# Side-chain replacements in a nanobody directed at a Sulfuracidifex UPF0033 protein

The starting design is a nanobody (VHH) that sits against a largely helical face of a UPF0033 domain-containing protein from Sulfuracidifex. Nothing here was tested at the bench: all structures and changes in binding are model predictions.

Target sequence, possibly a single domain: MEEMDLTSLECPGPFMKVATKLMTEKNLELRVMFKDARCRSMILDAAKLIKCEILEDKNENGIFVIAIKKNGSVEDGSQKDIKLGGC

Starting nanobody: QVQLVESGGGLVQAGGSLRLSCAASGRSVSNLIVGWFRQAPGKERESVAAIWGSTGYTHYADSVKGRFTISRDNSKNTVYLQMNSLKPEDTAVYYCAALDYNLERYTVYGYYWGQGTQVTVSS

Predicted starting complex, target first:
Amino acid sequence: MEEMDLTSLECPGPFMKVATKLMTEKNLELRVMFKDARCRSMILDAAKLIKCEILEDKNENGIFVIAIKKNGSVEDGSQKDIKLGGC
Amino acid sequence: QVQLVESGGGLVQAGGSLRLSCAASGRSVSNLIVGWFRQAPGKERESVAAIWGSTGYTHYADSVKGRFTISRDNSKNTVYLQMNSLKPEDTAVYYCAALDYNLERYTVYGYYWGQGTQVTVSS
Repeated sequence: MEEMDLTSLECPGPFMKVATKLMTEKNLELRVMFKDARCRSMILDAAKLIKCEILEDKNENGIFVIAIKKNGSVEDGSQKDIKLGGC
Repeated sequence: QVQLVESGGGLVQAGGSLRLSCAASGRSVSNLIVGWFRQAPGKERESVAAIWGSTGYTHYADSVKGRFTISRDNSKNTVYLQMNSLKPEDTAVYYCAALDYNLERYTVYGYYWGQGTQVTVSS
């Protein structure tokens, strides 16, 4: 699992970093830490829209921790019917 | 609701060039992260390049760095993929996809795919 400590970045920085990974990597297990609830909302929404699995979603002493899994069969919502599924 | 339409695919000899277009409607490309993806027969879909419409930040897969350039034209609401020095292994269906968001509202609205355009590189 790749880990990213983004607690030094202001929102939307953590979202931009995570979204880049979600849009560019075929397979991904990513655990991210950051300090802003607004970025938590954006990250979770993007991951769900891309059909990723959320493995962790917690707050430890003001530090948000999210873990996301993306499988190589990631597709859109319709998934063009031809791919026969999604994440 | 965002719609994406790819165009510009075709048959080209190795060493040649093509430019793919991803025309967006329903949303300005300045509010999208647009990625190009490709899927060769028998292979899983892979990312090729991405551009952040708000900042112009770009990312490239290692296999295409130095050969492919992603760009945008806001007046045409279109994202381009310029593909140079094409190789037979670049043969695939190319798709664009977009993540729709607003950084000022801290909101993610949707994720959309185009239908794809075929690129065939002959040796």

Numbering is sequential along each chain. In CDR3, Y101 and L103 lie on target F15, with L103 also reaching P12. Y106 contacts target C11 and M42 and hydrogen-bonds to R38, V108 sits among target F15, M42, D45 and A46, and Y111 covers target M23, L49 and I50. In CDR1, I33 meets target M23. In CDR2, W52 rests on target M16 and T20, and H59 on target T24. Framework E44 forms a salt bridge with target K26.

Each design is built on, and compared with, the running best.

## 1. G35Y/N102K

G35 in CDR1 grazes target M23, and N102 in CDR3 grazes target M42. Computed binding goes down. Y35 packs against target M23 and T24 and hydrogen-bonds to the A19 backbone, while K102 finds no stable partner. Binder I33 loses target M23, and Y101 and L103 lose target F15, so the added ring may make its contacts at the expense of existing ones.

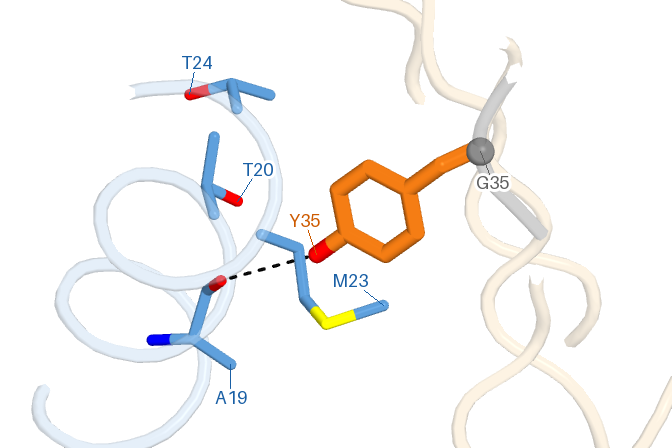
G35Y near target A19, T20, M23 and T24, with the old side chain in gray, the new one in orange and target residues in blue. Only one of the repeated predictions is pictured each time, with dashes for its possible hydrogen bonds; the text goes by what most predictions agree on, which may be fewer bonds.

## 2. N102E/G110L

Both CDR3 positions make only glancing contact, N102 with target M42 and G110 with target L49. This design is inferior by the score. Neither new side chain gains a firm contact, and the pose shifts: binder L99 picks up target M23, but Y111 loses it and W52 leaves target T20. Leucine may be difficult to fit where the loop had a glycine.

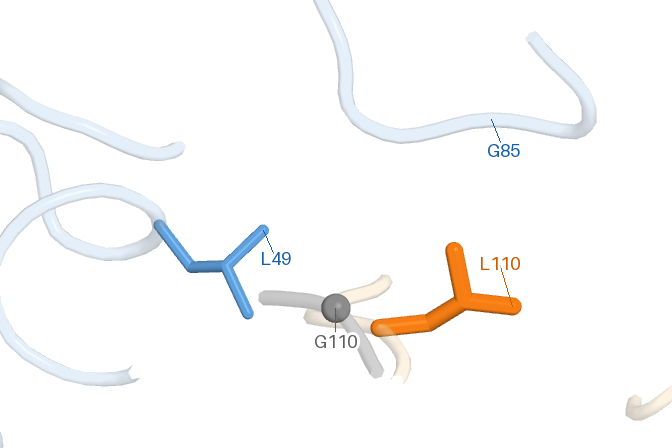
G110L with target L49 and G85.

## 3. W52F/V108Y

W52 covers target M16 and T20, while V108 is surrounded by target F15, M42, D45 and A46. Computed binding falls sharply. No reliable pose emerges, so the new contacts are unknown. Tyrosine may be too large for the valine's site, although shrinking the CDR2 ring could also contribute.

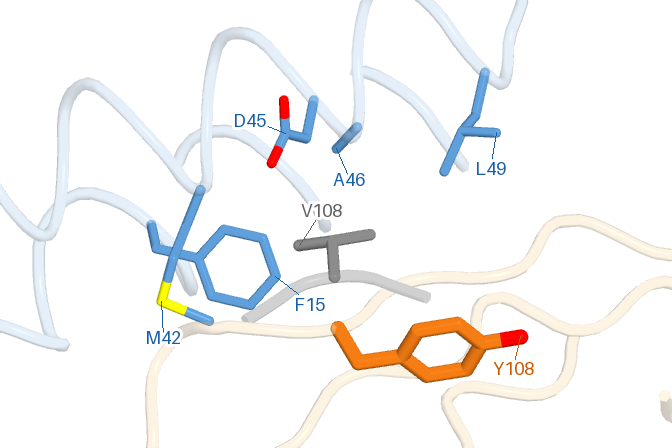
V108Y laid onto the earlier design's pose, among target F15, M42, D45, A46 and L49.

## 4. L99F/G110N

In CDR3, L99 lightly brushes target F15, A19, M23 and A46, and G110 brushes target L49. The pair lowers computed binding. F99 packs against target M23, A46 and I50, while N110 stays marginal. The pose moves and binder W52 loses target T20, suggesting that the larger residues fit only by repositioning the nanobody.

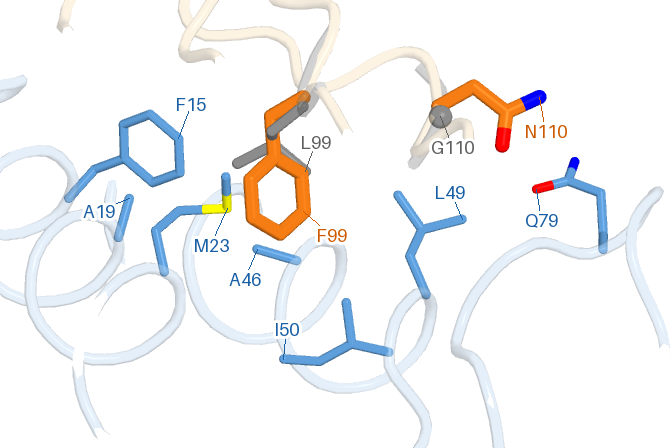
L99F/G110N near target F15, A19, M23, A46, L49 and I50.

## 5. I33L/Y109T

I33 rests on target M23, and Y109 in CDR3 only skims target L49. Computed binding goes up substantially, and both replacements enter the running best. L33 keeps target M23 and adds A19, T109 remains peripheral, and binder W52 loses target T20. Leucine branches farther from the backbone than isoleucine and may fit this helix better, but removing the tyrosine could matter too.

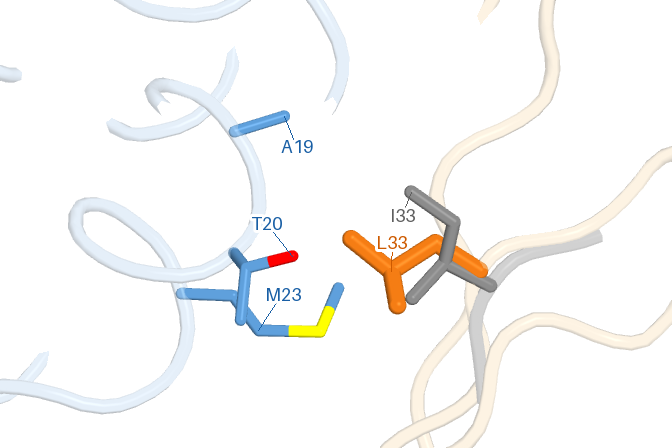
I33L beside target A19, T20 and M23.

## 6. L103Y/Y106R

L103 now contacts target P12, while Y106 lies on target C11, R38 and M42 and hydrogen-bonds to R38. By the score, the result is inferior. Y103 spreads over target P12, F15 and M42. R106 makes a backbone hydrogen bond to target S41 and still touches R38, but gives up C11, M42 and the R38 hydrogen bond. That loss, with two positive charges now adjacent, probably outweighs the gains.

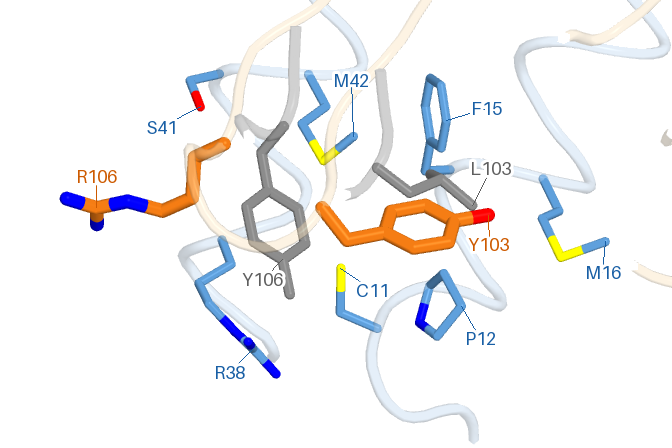
L103Y/Y106R near target C11, P12, F15, R38, S41 and M42.

## 7. L32S/T107R

L32 in CDR1 has no lasting target contact, and T107 in CDR3 just reaches target M42. Computed binding goes up, making this the running best. R107 forms a salt bridge with target D45, while S32 stays unengaged. Binder V108 gains a backbone hydrogen bond to target D45, L99 gains target I50 and Y101 gains target M42, although Y111 leaves target M23. The charge pair is the likeliest cause, though it is not isolated.

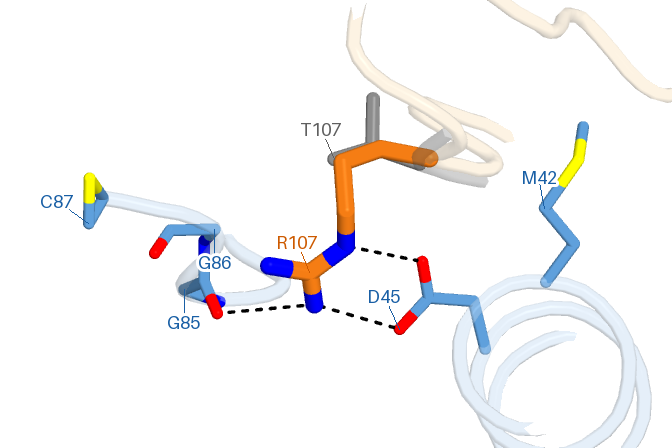
T107R with target M42, D45 and G85 to C87.

## 8. L33I/Y106A

L33 contacts target A19 and M23, and Y106 spans target C11, R38 and M42. The design is inferior to the running best by the score. I33 adds target F15, but binder W52 loses its current packing on target F15 and A19 and its hydrogen bond to T20. A106 retains target R38 and M42, without C11 or the R38 hydrogen bond. Either set of losses could explain the decline.

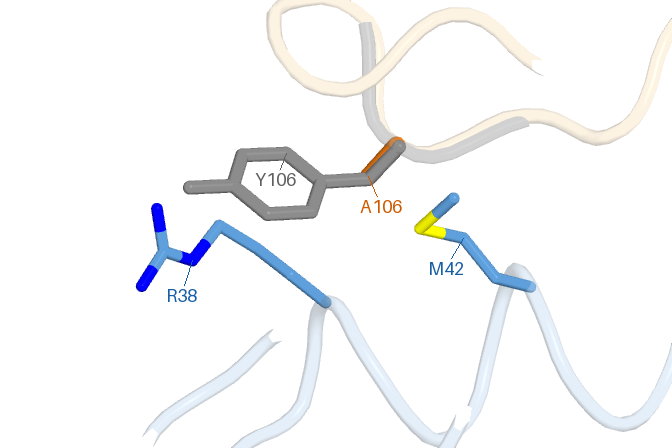
Y106A near target R38 and M42, with the old binder laid onto the new pose.

## 9. Y111I/Y112F

Y111 covers target L49 and I50, whereas its neighbor Y112 makes no persistent contact. Computed binding is essentially unchanged, and the replacements are not kept. I111 holds only target L49, F112 stays free, and binder L99 trades target I50 for M23. An aliphatic side chain appears adequate at position 111 in this pairing.

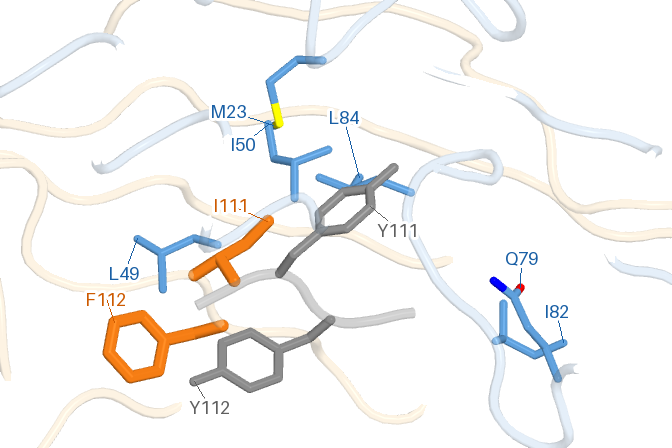
Y111I/Y112F near target M23, L49, I50, I82 and L84.

## 10. Y106W/T109S

Y106 packs on target C11, R38 and M42 and hydrogen-bonds to R38, while T109 skims target L49. The design is about level by the score, so the running best stands. W106 lacks the hydrogen bond but keeps the packing and adds target P12. S109 stays marginal, and binder Y111 regains target M23. A broader ring seems able to stand in for tyrosine.

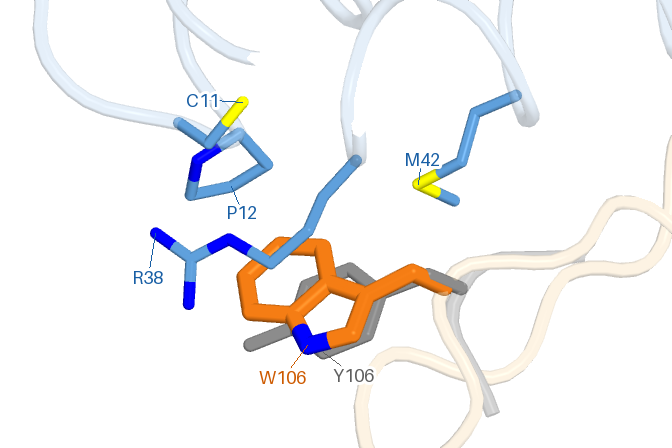
Y106W among target C11, P12, R38 and M42.

## 11. Y106D/R107Y

These replacements alter both the ring lying on target C11, R38 and M42 and the arginine paired with target D45. Computed binding drops steeply. D106 makes a backbone hydrogen bond to target S41, but loses C11 and forms no salt bridge with R38 despite its opposite charge. Y107 only grazes target M42 and D45, and binder L99 and Y101 lose target I50 and M42, respectively. Removing the ring and the charge pair together probably loosens the loop.

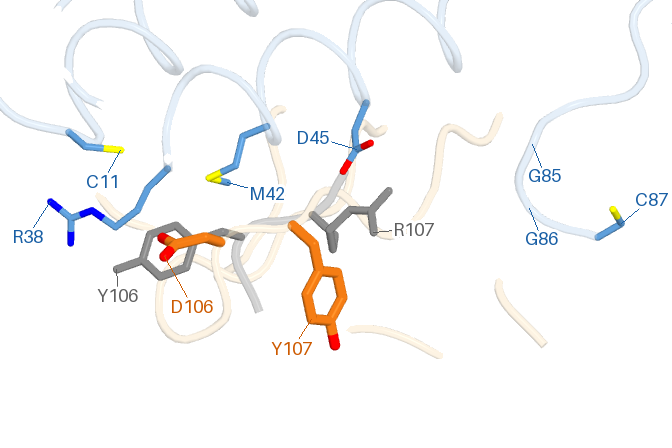
Y106D/R107Y near target C11, R38, M42 and D45.

## 12. H59R/G110A

H59 lies on target T20 and T24, and G110 is at the edge of target L49. Computed binding holds roughly steady, and neither replacement is retained. R59 keeps only target T20, and A110 adds no firm contact. Position 59 seems to have some latitude, and a methyl group appears tolerable at 110.

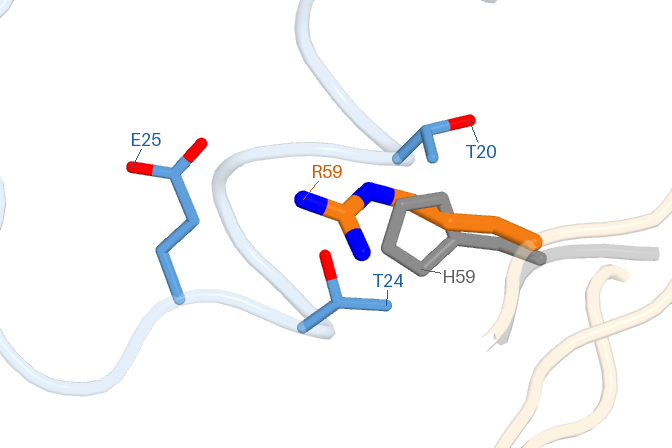
H59R beside target T20, T24 and E25.

## 13. Y57D/D100S

Y57 in CDR2 brushes target M16, and D100 in CDR3 has no regular partner on the target. The design is superior by the score and becomes the running best. Neither new residue makes a lasting target contact, but binder L99 gains target L49 and Y111 regains target M23. The direct contacts do not explain the gain, which may come from a change in loop shape.

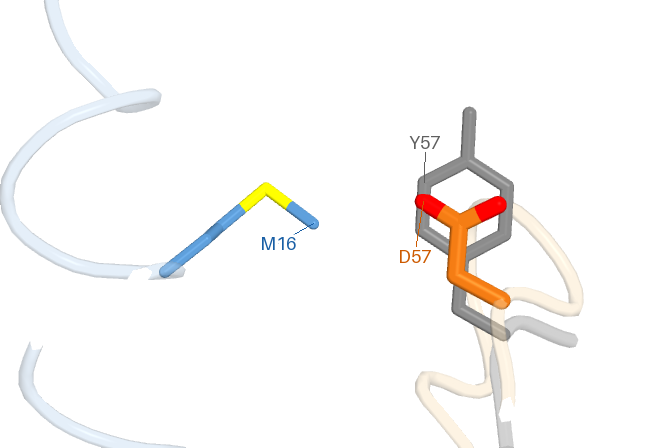
Y57D near target M16.

## 14. Y106F/V108A

Y106 hydrogen-bonds to target R38, and V108 packs among target F15, M42, D45, A46 and L49. Computed binding changes little, leaving the running best in place. F106 keeps the tyrosine's packing without its hydrogen bond, so the ring probably matters more than the hydroxyl. A108 loses target M42 and L49 but preserves the backbone hydrogen bond to D45. Binder L99 exchanges target I50 for F15 and A46, perhaps compensating.

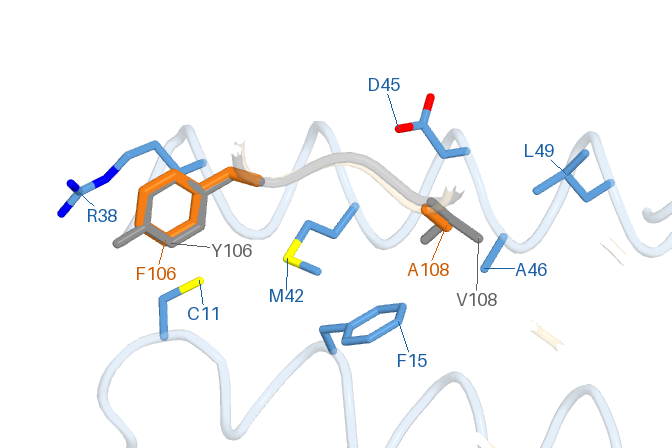
Y106F/V108A among target C11, F15, R38, M42, D45, A46 and L49.

## 15. L33M/R107Y

L33 sits on target A19 and M23, and R107 pairs with target D45. Computed binding goes down. The pose shifts, M33 exchanges target A19 for T20, and Y107 merely brushes target M42. Binder L99 moves from target L49 and I50 to F15 and A46, and Y101 loses target M42. As in design 11, the missing salt bridge is a plausible cause, though methionine may contribute.

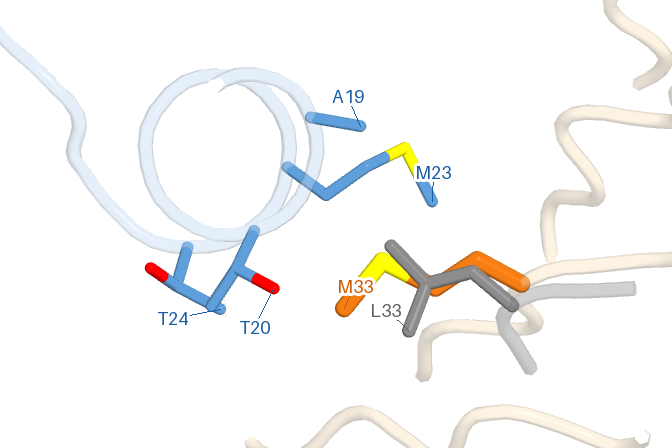
L33M beside target A19, T20, M23 and T24.

## 16. G35L/G110S

The two glycines make faint contact, G35 with target M23 and G110 with target L49. Replacing them gives a design that is inferior by the score. L35 packs on target M23, while S110 remains marginal. Framework F37 loses its own contact with target M23, and L99 loses target L49 and I50. As in design 1, a side chain at 35 seems to displace existing packing.

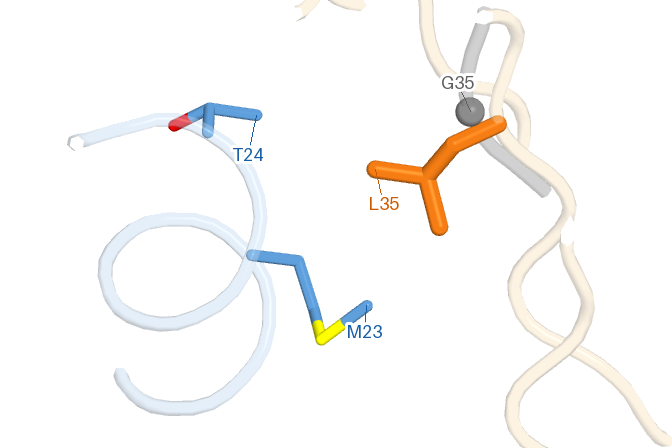
G35L with target M23 and T24.

## 17. Y101W/Y112V

Y101 lies across target F15 and M42, and Y112 makes no stable target contact. Computed binding goes down markedly. W101 touches the same residues, V112 stays unengaged, and binder H59 loses target T20. These small differences do not account for so large a drop. The indole may fit poorly, or the loop may need a ring at 112, where phenylalanine is tolerated.

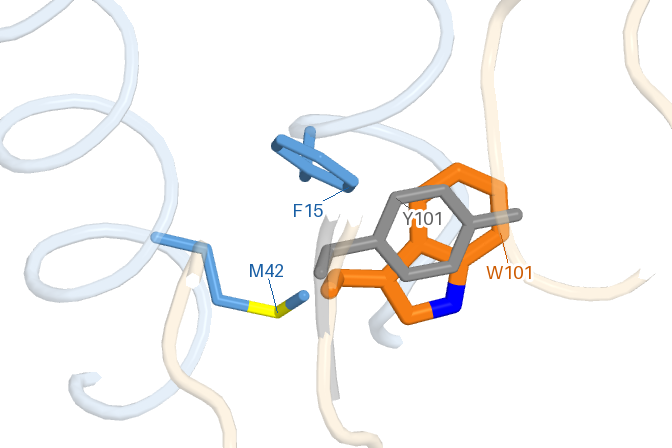
Y101W against target F15 and M42.

## 18. A97L/L99Y

At the base of CDR3, A97 grazes target M23 and L99 packs on target L49 and I50. This design is far inferior by the score. L97 now packs on target M23, which binder Y111 loses. Y99 contacts target A46 and I50 and hydrogen-bonds to the A46 backbone, but leaves L49. Together with design 4, this suggests that the hydrophobic patch accommodates extra bulk poorly.

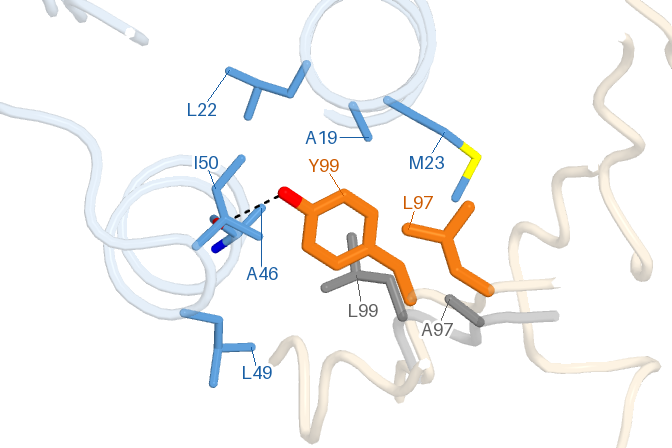
A97L/L99Y near target A19, L22, M23, A46, L49 and I50.

## 19. G35Q/Y106I

G35 lies just within reach of target M23, and Y106 covers target C11, R38 and M42. A large fall in computed binding follows. Q35 packs on target M23 and hydrogen-bonds to its backbone, but the pose shifts, binder F37 loses target M23, and L99 moves there from target L49 and I50. I106 loses target C11 and the R38 hydrogen bond. Crowding at 35 and loss of the ring at 106 may both contribute.

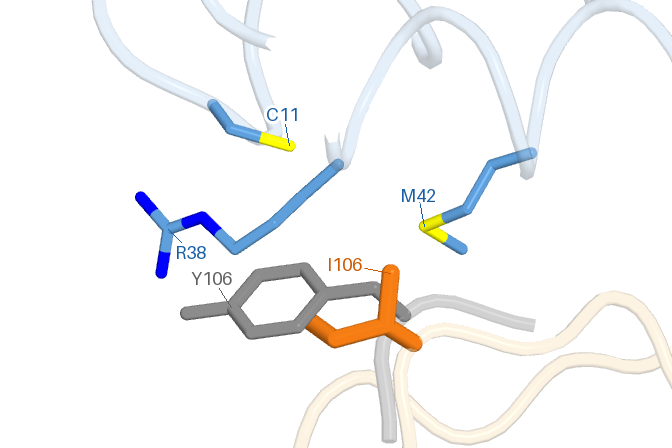
Y106I near target C11, R38 and M42.

## The best design and what the target favors

Design 13 is the best overall, carrying L32S/I33L/Y57D/D100S/T107R/Y109T. Its computed binding is far above that of the start, and its interface is predicted with confidence.

Final nanobody: QVQLVESGGGLVQAGGSLRLSCAASGRSVSNSLVGWFRQAPGKERESVAAIWGSTGDTHYADSVKGRFTISRDNSKNTVYLQMNSLKPEDTAVYYCAALSYNLERYRVTGYYWGQGTQVTVSS

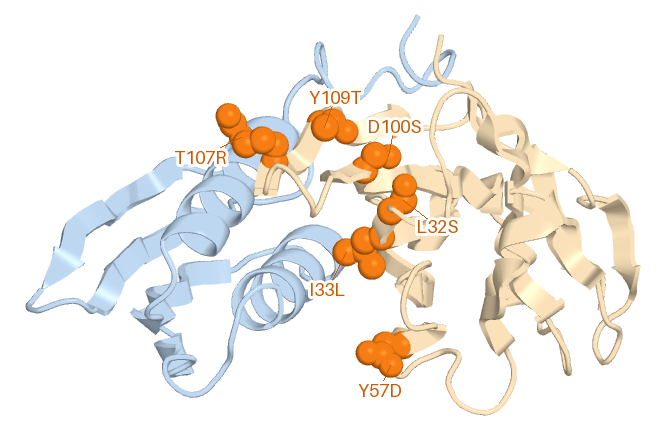
The whole final complex, with the target in pale blue, the binder in pale orange and side chains that differ from the start as orange spheres.

Because replacements come in pairs, preferences at single positions are inferences. The predictions favor a mostly hydrophobic interface led by CDR3. Binder position 106 needs an aromatic ring over target C11, R38 and M42, with tyrosine, phenylalanine and tryptophan all serving. Arginine at 107 pairs with target D45, and a small nonpolar residue at 108 fits against target F15 and A46 while its backbone bonds to D45. L99 and Y111 cover target L49 and I50, while Y101 and L103 cover target F15, P12 and M42.

Outside CDR3, the predictions favor leucine at 33 against target A19 and M23, with F37 also on M23. The best design keeps W52 on target F15, M16, A19 and T20, with S47 and H59 on target T24.

The predictions argue against adding a bulky side chain at 35, exceeding alanine at 110, placing rings at 99 or 108, removing the ring at 106, or giving up the salt bridge at 107. They also urge caution with Y101W/Y112V. Around target M23 in particular, preserving the existing packing is favored over adding contacts that displace it.